Biochemist: The target is a bacterial Fe-S cluster protector protein: MAEVTCARCEKVGPALDHLPMAGARGTLVRSRICVPCWELWVEESKLLINHHGIEVADPQQRKRLYPIMAEFLKLPEL

The starting nanobody is: QVQLAESGGGLVQPGGSLRLSCSASGGLSNAYYAGWYRQAPGKQRELVASIGFNKSGKTNYADSVKGRFTISRDNVEKRVYLEMNNLKPEDTAVYYCNALVRWAEYWGQGTQVTVSS

Predicted starting complex, target first:
Amino acid sequence: MAEVTCARCEKVGPALDHLPMAGARGTLVRSRICVPCWELWVEESKLLINHHGIEVADPQQRKRLYPIMAEFLKLPEL
Amino acid sequence: QVQLAESGGGLVQPGGSLRLSCSASGGLSNAYYAGWYRQAPGKQRELVASIGFNKSGKTNYADSVKGRFTISRDNVEKRVYLEMNNLKPEDTAVYYCNALVRWAEYWGQGTQVTVSS
């Protein structure tokens, strides 16, 4: 299993073995984020989506989550 | 990884009904939304219906199917359905299940629906 020094937790951990999402954002996450920290974002994003009633199918509403994701994962914004 | 599989397509006369089902290996509990697209020969794939997996569960429909088609999901979030009533020849297409699960988008292989006399 490949490993990564995670940008969020700063520990060496298992790398994602596939693109977790499409495009450059997915490439960035796979290169910088360990599996456990990605799982934390998946859970946090579900809470945010439900609390704020975000319609993720709408691209304008979806893109509002990207700055929050970058802050949560300690990644640069794209 | 999620694999989506459609079932329920077939040949039906105009005015008839079909129920499409989409199953997901690994489940849909982590989905943000799911939906149905269709593609007729020589045409672009188009959205037919979508359903959100947030607490509001908002549905959306293409204008051409409003009042005739109903999207739904099961209580344990393992399947998505498309009830198609009052079918017309222009509904003839390959129907694809689609879902966004854990930020990744997945597509099924498609199921043929043919509406013909």
């Amino acid at each position: 299993m490949a490993e990564v020094t995670c940008a969020r937790c700063e520990k060496v951990g298992p790398a994602l073995d596939h693109l977790p999402m499409a495009g450059a954002r997915g490439t960035l996450v796979r290169s910088r984020i360990c599996v456990p920290c990605w799982e934390l974002w998946v859970e946090e994003s579900k809470l945010l989506i439900n609390h704020h009633g975000i319609e993720v199918a709408d691209p304008q509403q979806r893109k509002r989550l990207y700055p929050i994701m970058a802050e949560f994962l300690k990644l640069p914004e794209l | 990884q999620v694999q989506l599989a459609e079932s329920g397509g077939g040949l039906v006369q105009p005015g008839g009904s079909l129920r499409l089902s989409c199953s997901a290996s690994g489940g849909l509990s982590n989905a943000y939304y799911a939906g149905w697209y269709r593609q007729a020969p020589g045409k672009q794939r188009e959205l037919v219906a979508s359903i959100g997996f947030n607490k509001s569960g908002k549905t959306n429909y293409a204008d051409s199917v409003k009042g005739r088609f109903t999207i739904s999901r099961d209580n344990v979030e393992k399947r998505v359905y498309l009830e198609m009533n009052n079918l017309k020849p222009e509904d003839t297409a390959v129907y694809y299940c689609n879902a966004l699960v854990r930020w990744a988008e997945y597509w099924g292989q498609g199921t043929q629906v043919t509406v013909s006399s």

Numbering runs sequentially along each chain. How does the binder sit?

Structural biologist: The structures and binding outcomes here are all computer predictions, not measurements. In the binder's CDR1, Asn30 and Tyr32 meet a target helix around Ser45, Lys46 and Ile49, while Tyr33 reaches the target's Val56, Ala57 and Arg62. CDR2 lies along the target's Asn50, Ile54 and Glu55. From CDR3, Arg102 and Trp103 face a mostly helical surface that includes the target's Trp38, Trp41 and Val42. This design is our first template, the one each mutation is made on and compared with until another scores above it.

Biochemist: Take R102H. The binder's Arg102 forms a salt bridge with the target's Glu39 and rests on Val42. How does histidine do?

Structural biologist: It scores far below the template, and the binder has no reliable placement. Histidine is shorter, stiffer and mostly uncharged, so it may lose the salt bridge while fitting poorly beside the target's Val42.

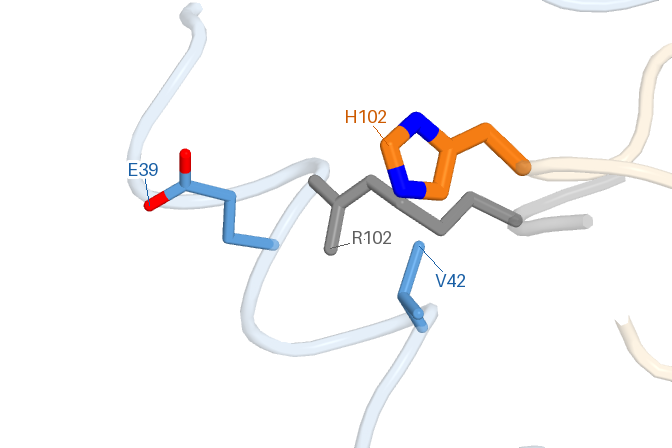
R102H beside the target's Glu39 and Val42, with the old side chain gray, the new one orange and target residues blue. Throughout, dashed lines are the polar contacts of just the one model drawn; the text counts only contacts that most of the models share.

Biochemist: What about Y32F+Y33L? Tyr32 hydrogen-bonds to the target's Ser45 and touches Ile49 and Val56. Tyr33 lies against the target's Val56 and Ala57 and hydrogen-bonds to Arg62.

Structural biologist: That design falls below the template. Phe32 touches the target's Lys46 and Ile49, and Leu33 keeps Val56 and Ala57 but misses Arg62. Both hydroxyls and one ring go together, so the cause is unclear.

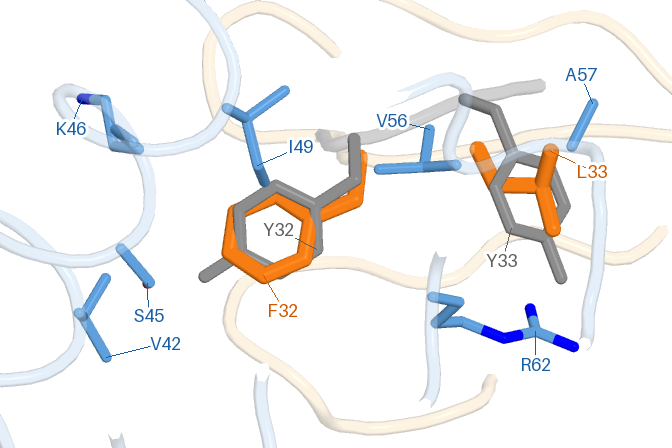
Y32F+Y33L with the target's Ser45, Lys46, Ile49, Val56, Ala57 and Arg62.

Biochemist: And Y33D, which puts an acid where the tyrosine meets the target's Val56, Ala57 and Arg62?

Structural biologist: It also scores below, with an uncertain pose. Aspartate could in principle pair with arginine, but it is probably too short and polar to cover the target's Val56 and Ala57.

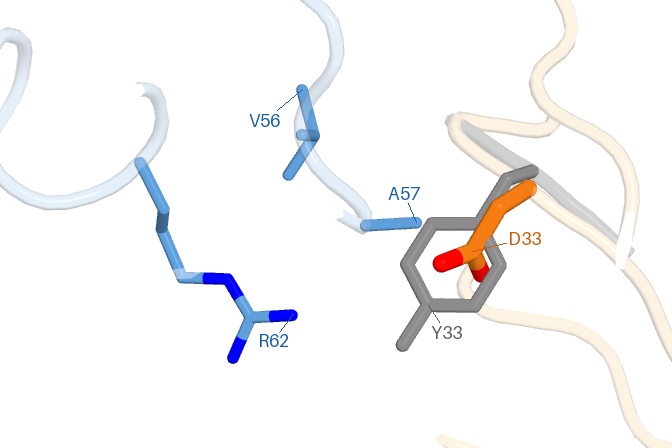
Y33D near the target's Val56, Ala57 and Arg62.

Biochemist: Next is Y32N+W103Y. Tyr32 meets the target's Ser45, Ile49 and Val56. Trp103 nestles among the target's Met21, Trp38, Trp41, Ser45, Arg62 and Leu65, and hydrogen-bonds to Ser45.

Structural biologist: This lands far below the template, and no dependable complex emerges. Both side chains shrink, so either could be leaving hydrophobic target surface uncovered.

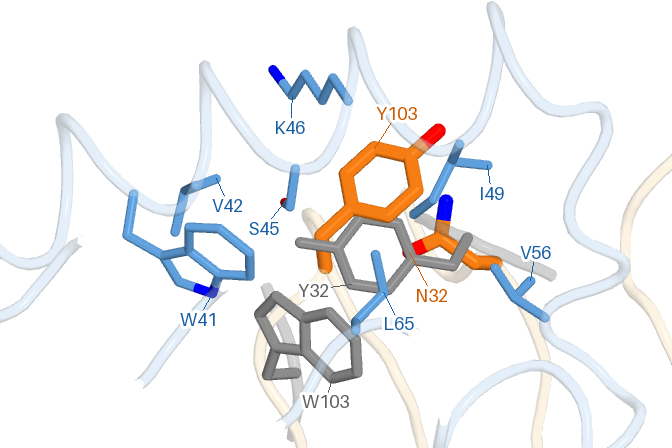
Y32N+W103Y with the target's Trp41, Ser45, Ile49, Val56 and Leu65.

Biochemist: Then what does W103Y do alone in that pocket?

Structural biologist: It too scores far below, again without a settled pose, so this mutation suffices for a large drop. Tyrosine's single ring probably cannot fill the space of an indole, nor is its hydroxyl likely to reach the target's Ser45 as the indole NH can.

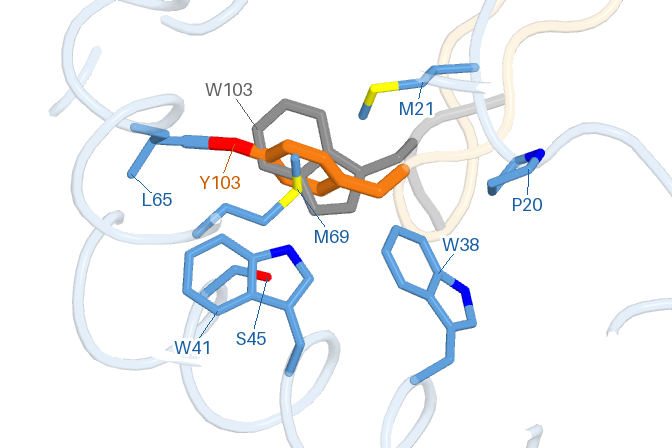
W103Y among the target's Met21, Trp38, Trp41, Ser45 and Leu65.

Biochemist: Consider Y32F+Y33F. It removes the hydroxyls that bond to the target's Ser45 and Arg62.

Structural biologist: The design scores above the template and replaces it. Phe32 lies on the target's Ile49 and Val56, and Phe33 on Val56, Ala57 and Arg62. Ring packing seems to matter more here than those hydrogen bonds. This differs from Y32F+Y33L only at binder position 33, so phenylalanine is favored over leucine there.

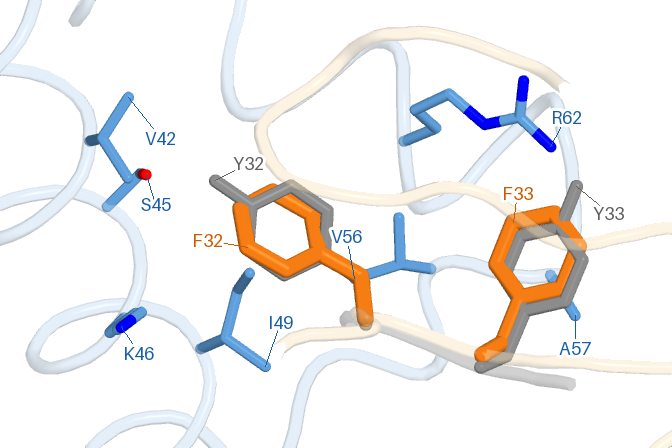
Y32F+Y33F with the target's Ser45, Ile49, Val56, Ala57 and Arg62.

Biochemist: On that template, how does S56I+A104V fare? The binder's Ser56 hydrogen-bonds to the target's Glu55, and its Ala104 makes a backbone-to-backbone hydrogen bond with the target's Pro20.

Structural biologist: It comes in below. The binder's Ile56 makes no lasting contact, and its Val104 only grazes the target's Leu19 and Pro20. Each site gives up a hydrogen bond for little packing, which may explain the loss.

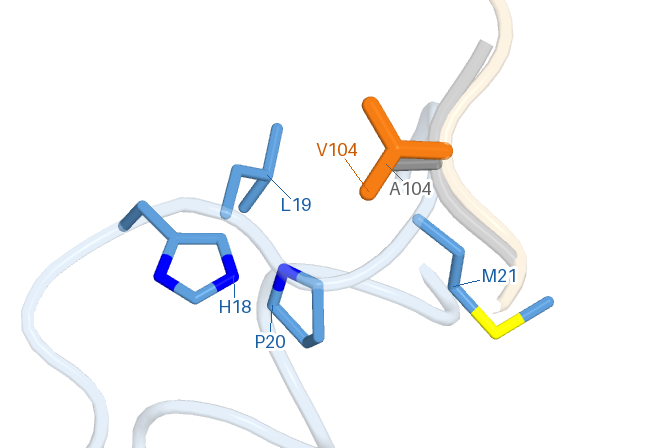
A104V beside the target's His18, Leu19, Pro20 and Met21.

Biochemist: What of R102S, at the arginine that pairs with the target's Glu39 and touches Val42?

Structural biologist: It scores above and becomes the template. Ser102 still touches the target's Val42, while the binder's Phe32 gains the target's Ser45 and its Trp103 gains Tyr66, although Ala104 loses its backbone bond. A small residue may let the neighboring rings settle in. The salt bridge is dispensable, so histidine's trouble was more likely its shape.

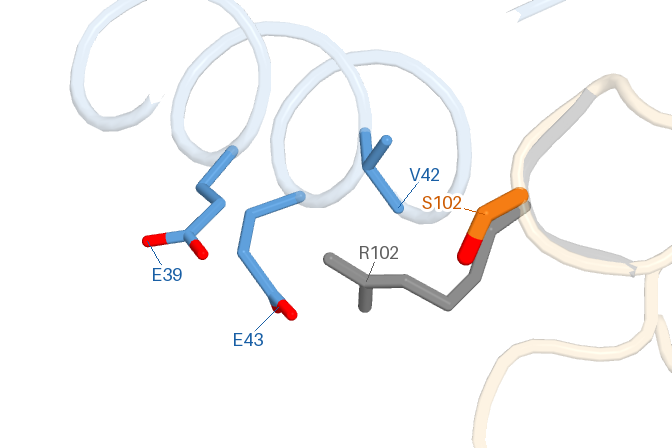
R102S near the target's Glu39, Val42 and Glu43.

Biochemist: Now W103Q. The tryptophan bonds to the target's Ser45 and is surrounded by residues including Met21, Trp38, Trp41, Leu65 and Tyr66.

Structural biologist: The result is far below the template, with no trustworthy docking. Glutamine can donate a hydrogen bond but lacks the broad nonpolar face this pocket appears to need.

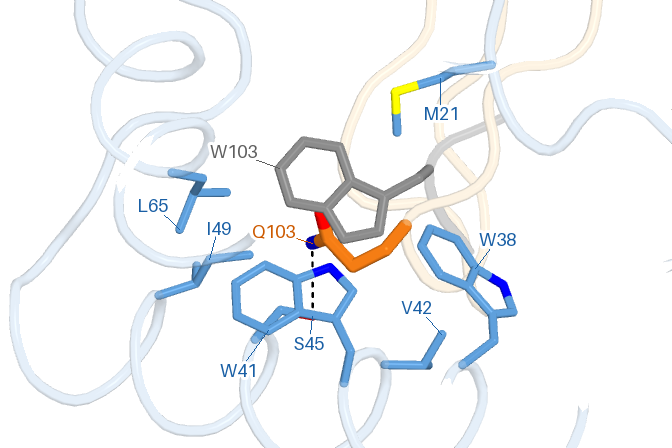
W103Q among the target's Met21, Trp38, Trp41, Ser45 and Leu65.

Biochemist: And N54Y+A104I? The binder's Asn54 touches the target's Ile49 and hydrogen-bonds to the backbone of its Ile54. Ala104 just brushes the target's Pro20.

Structural biologist: That pair drops far below the template. Tyr54 lies against the target's Lys46 instead, without the backbone bond, and Ile104 rests on Pro20. The binder's Phe32 also loses the target's Val56. Added bulk may shift the binder, though either mutation could be responsible.

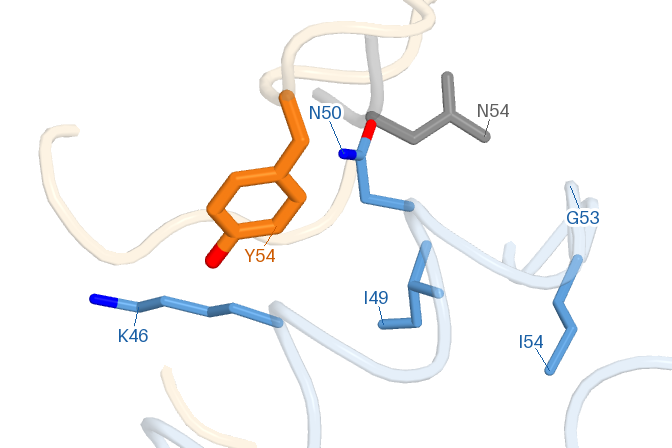
N54Y with the target's Lys46, Ile49, Asn50, Gly53 and Ile54.

Biochemist: What happens with K58R, where the binder's lysine leans on the target's Glu55?

Structural biologist: It scores level with the template, which stays. Arginine leans on the same glutamate, so either long, positive side chain seems to serve.

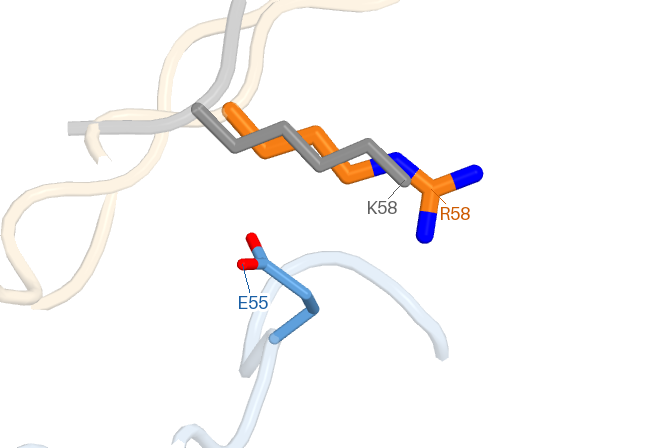
K58R beside the target's Glu55.

Biochemist: How about N54Y+K58L? That changes the binder residues meeting the target's Ile49 and Ile54, and its Glu55.

Structural biologist: This one scores below. Tyr54 touches the target's Lys46 and Asn50, and Leu58 has no consistent partner. Both designs with Tyr54 lose ground, hinting that the ring fits badly, but it never appears alone.

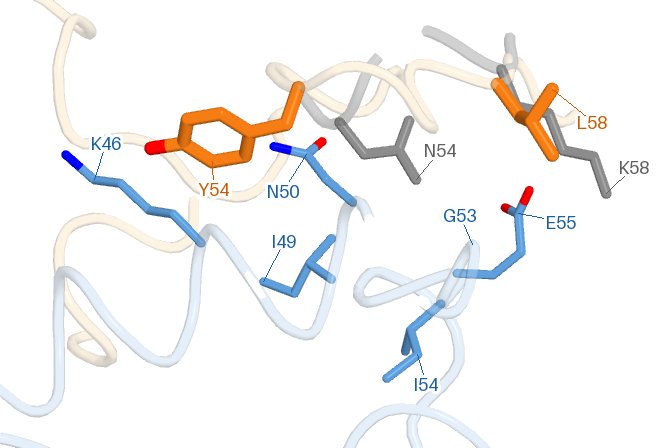
N54Y+K58L with the target's Lys46, Ile49, Asn50, Ile54 and Glu55.

Biochemist: In CDR1, Asn30 hydrogen-bonds to the target's Lys46 and touches Val42. What does N30I do?

Structural biologist: It puts the design far below the template. Ile30 makes no steady contact, and the neighbors rearrange: the binder's Ser102 leaves the target's Val42, and its Trp103 leaves Tyr66. Asparagine's polar contact, which isoleucine cannot make, probably helps position the loop.

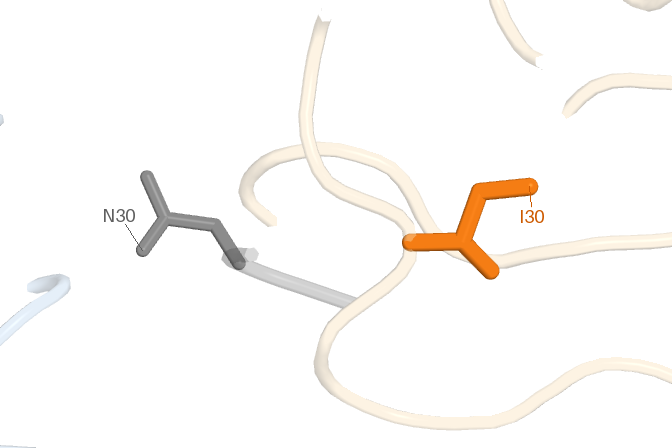
N30I, with the old binder laid onto the new pose and no target residue near enough to draw.

Biochemist: And F33N, at the ring covering the target's Val56, Ala57 and Arg62?

Structural biologist: The score is below the template's. Of those partners, Asn33 keeps only Ala57. Like aspartate, it seems too small and polar for this patch.

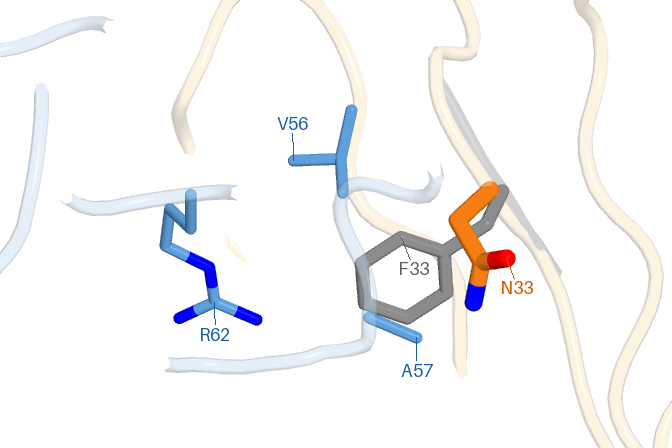
F33N near the target's Val56, Ala57 and Arg62.

Biochemist: Then F33Y+S102I. Phe33 sits on that same patch, and Ser102 touches the target's Val42.

Structural biologist: Together they score far below, and the pose cannot be trusted. Tyr33 is compatible with the starting complex, so I suspect Ile102. A branched side chain may crowd a spot that accepts small serine or flexible arginine, though this pair cannot establish that.

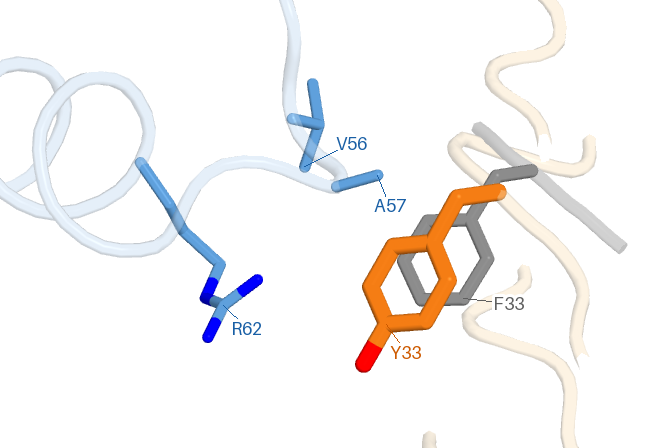
F33Y by the target's Val56, Ala57 and Arg62.

Biochemist: What about F32L+F33L? Phe32 contacts the target's Ser45, Ile49 and Val56, and Phe33 its Val56, Ala57 and Arg62.

Structural biologist: The leucines score below the template. Leu32 retains only the target's Ile49 and Leu33 only Ala57, so neither covers Val56. Hydrophobicity alone seems insufficient without the reach and flat face of a ring.

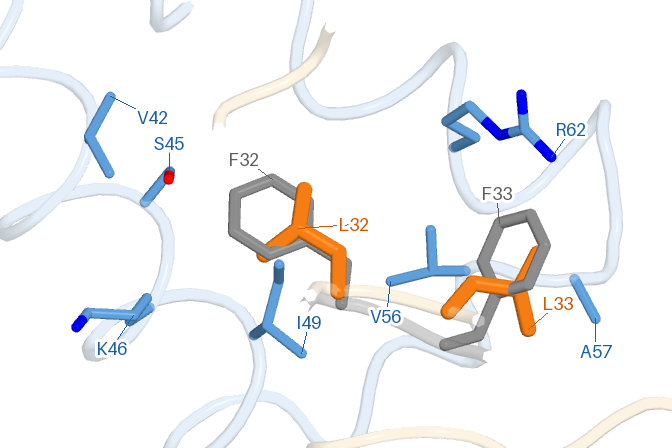
F32L+F33L with the target's Ser45, Ile49, Val56, Ala57 and Arg62.

Biochemist: Take F32Y+N54L. Both old residues touch the target's Ile49, with Phe32 also on Ser45 and Val56, and Asn54 bonded to the target's Ile54 backbone.

Structural biologist: It scores about even with the template, which is retained. Tyr32 restores the hydrogen bond to the target's Ser45 and touches Lys46, Ile49 and Val56. Leu54 gives up the backbone bond but contacts the target's Lys46 and Ile49. Both may be tolerated, or their effects may cancel.

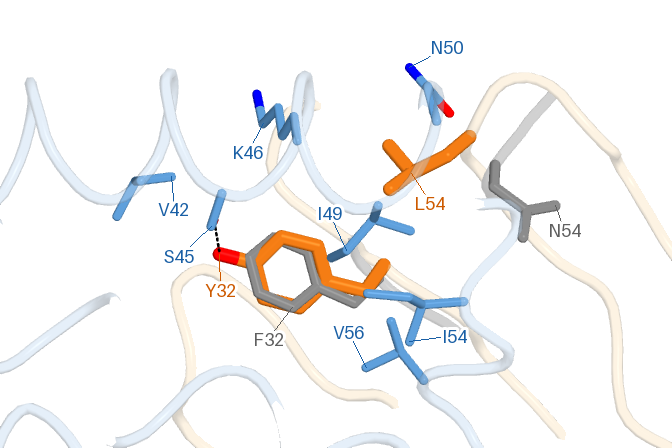
F32Y+N54L with the target's Ser45, Lys46, Ile49, Ile54 and Val56.

Biochemist: And S29D+V101I? The binder's Ser29 only skims the target's Lys46, and its Val101 has no regular target contact.

Structural biologist: This design scores above the template and takes its place. The contacts do not explain why: Asp29 still only skims Lys46, and Ile101 makes no steady contact. Charge attraction or a better-supported CDR3 is conceivable, but neither mutation can be singled out.

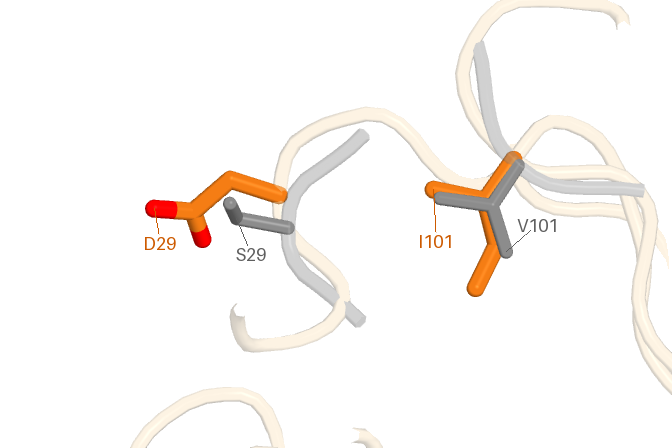
S29D+V101I, with no target residue close enough to be shown.

Biochemist: What does F33Y do alone, at the ring lying on the target's Val56, Ala57 and Arg62?

Structural biologist: The score is essentially unchanged, and the template keeps Phe33. Tyrosine covers the target's Val56 and Ala57 and hydrogen-bonds to Arg62, so the hydroxyl appears optional. That strengthens the suspicion against Ile102 in F33Y+S102I, although the template differs.

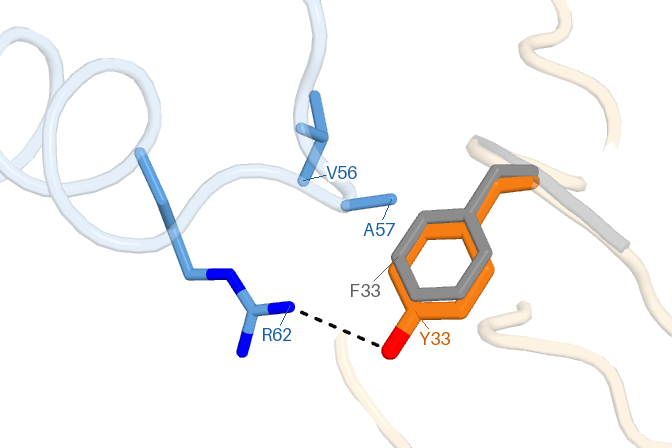
F33Y with the target's Val56, Ala57 and Arg62.

Biochemist: Which design is best overall?

Structural biologist: The one carrying S29D+Y32F+Y33F+V101I+R102S. It scores far above the start, and its interface is predicted with confidence. Its sequence is: QVQLAESGGGLVQPGGSLRLSCSASGGLDNAFFAGWYRQAPGKQRELVASIGFNKSGKTNYADSVKGRFTISRDNVEKRVYLEMNNLKPEDTAVYYCNALISWAEYWGQGTQVTVSS

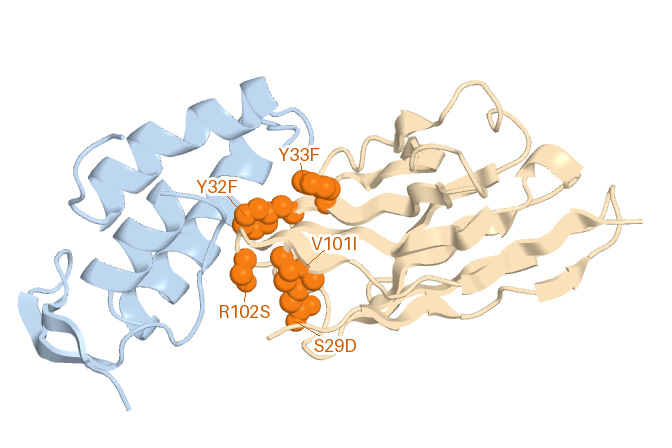
The whole final complex, with the target pale blue, the binder pale orange and side chains that differ from the start as orange spheres.

Biochemist: So what does this target want from a binder?

Structural biologist: The predictions favor tryptophan at binder position 103, filling the pocket lined by the target's Met21, Trp38, Trp41, Leu65 and Tyr66 and bonding to Ser45. They favor aromatic rings at binder positions 32 and 33, spanning the target's Ile49, Val56, Ala57 and Arg62. The best design has phenylalanine at both, though tyrosine can serve.

Around that core, they favor the binder's Asn30 for the target's Lys46 and a small serine at binder position 102 against Val42. Lysine or arginine at binder position 58 suits the target's Glu55. Asp29 and Ile101 help the binder as a pair, for uncertain reasons.

They argue against replacing the binder's Trp103, shrinking its CDR1 rings, putting isoleucine at position 30, or putting histidine, and probably isoleucine, at 102. Tyr54, Ile56, Leu58 and larger residues at 104 also call for caution, although each of these binder changes appears only alongside another mutation.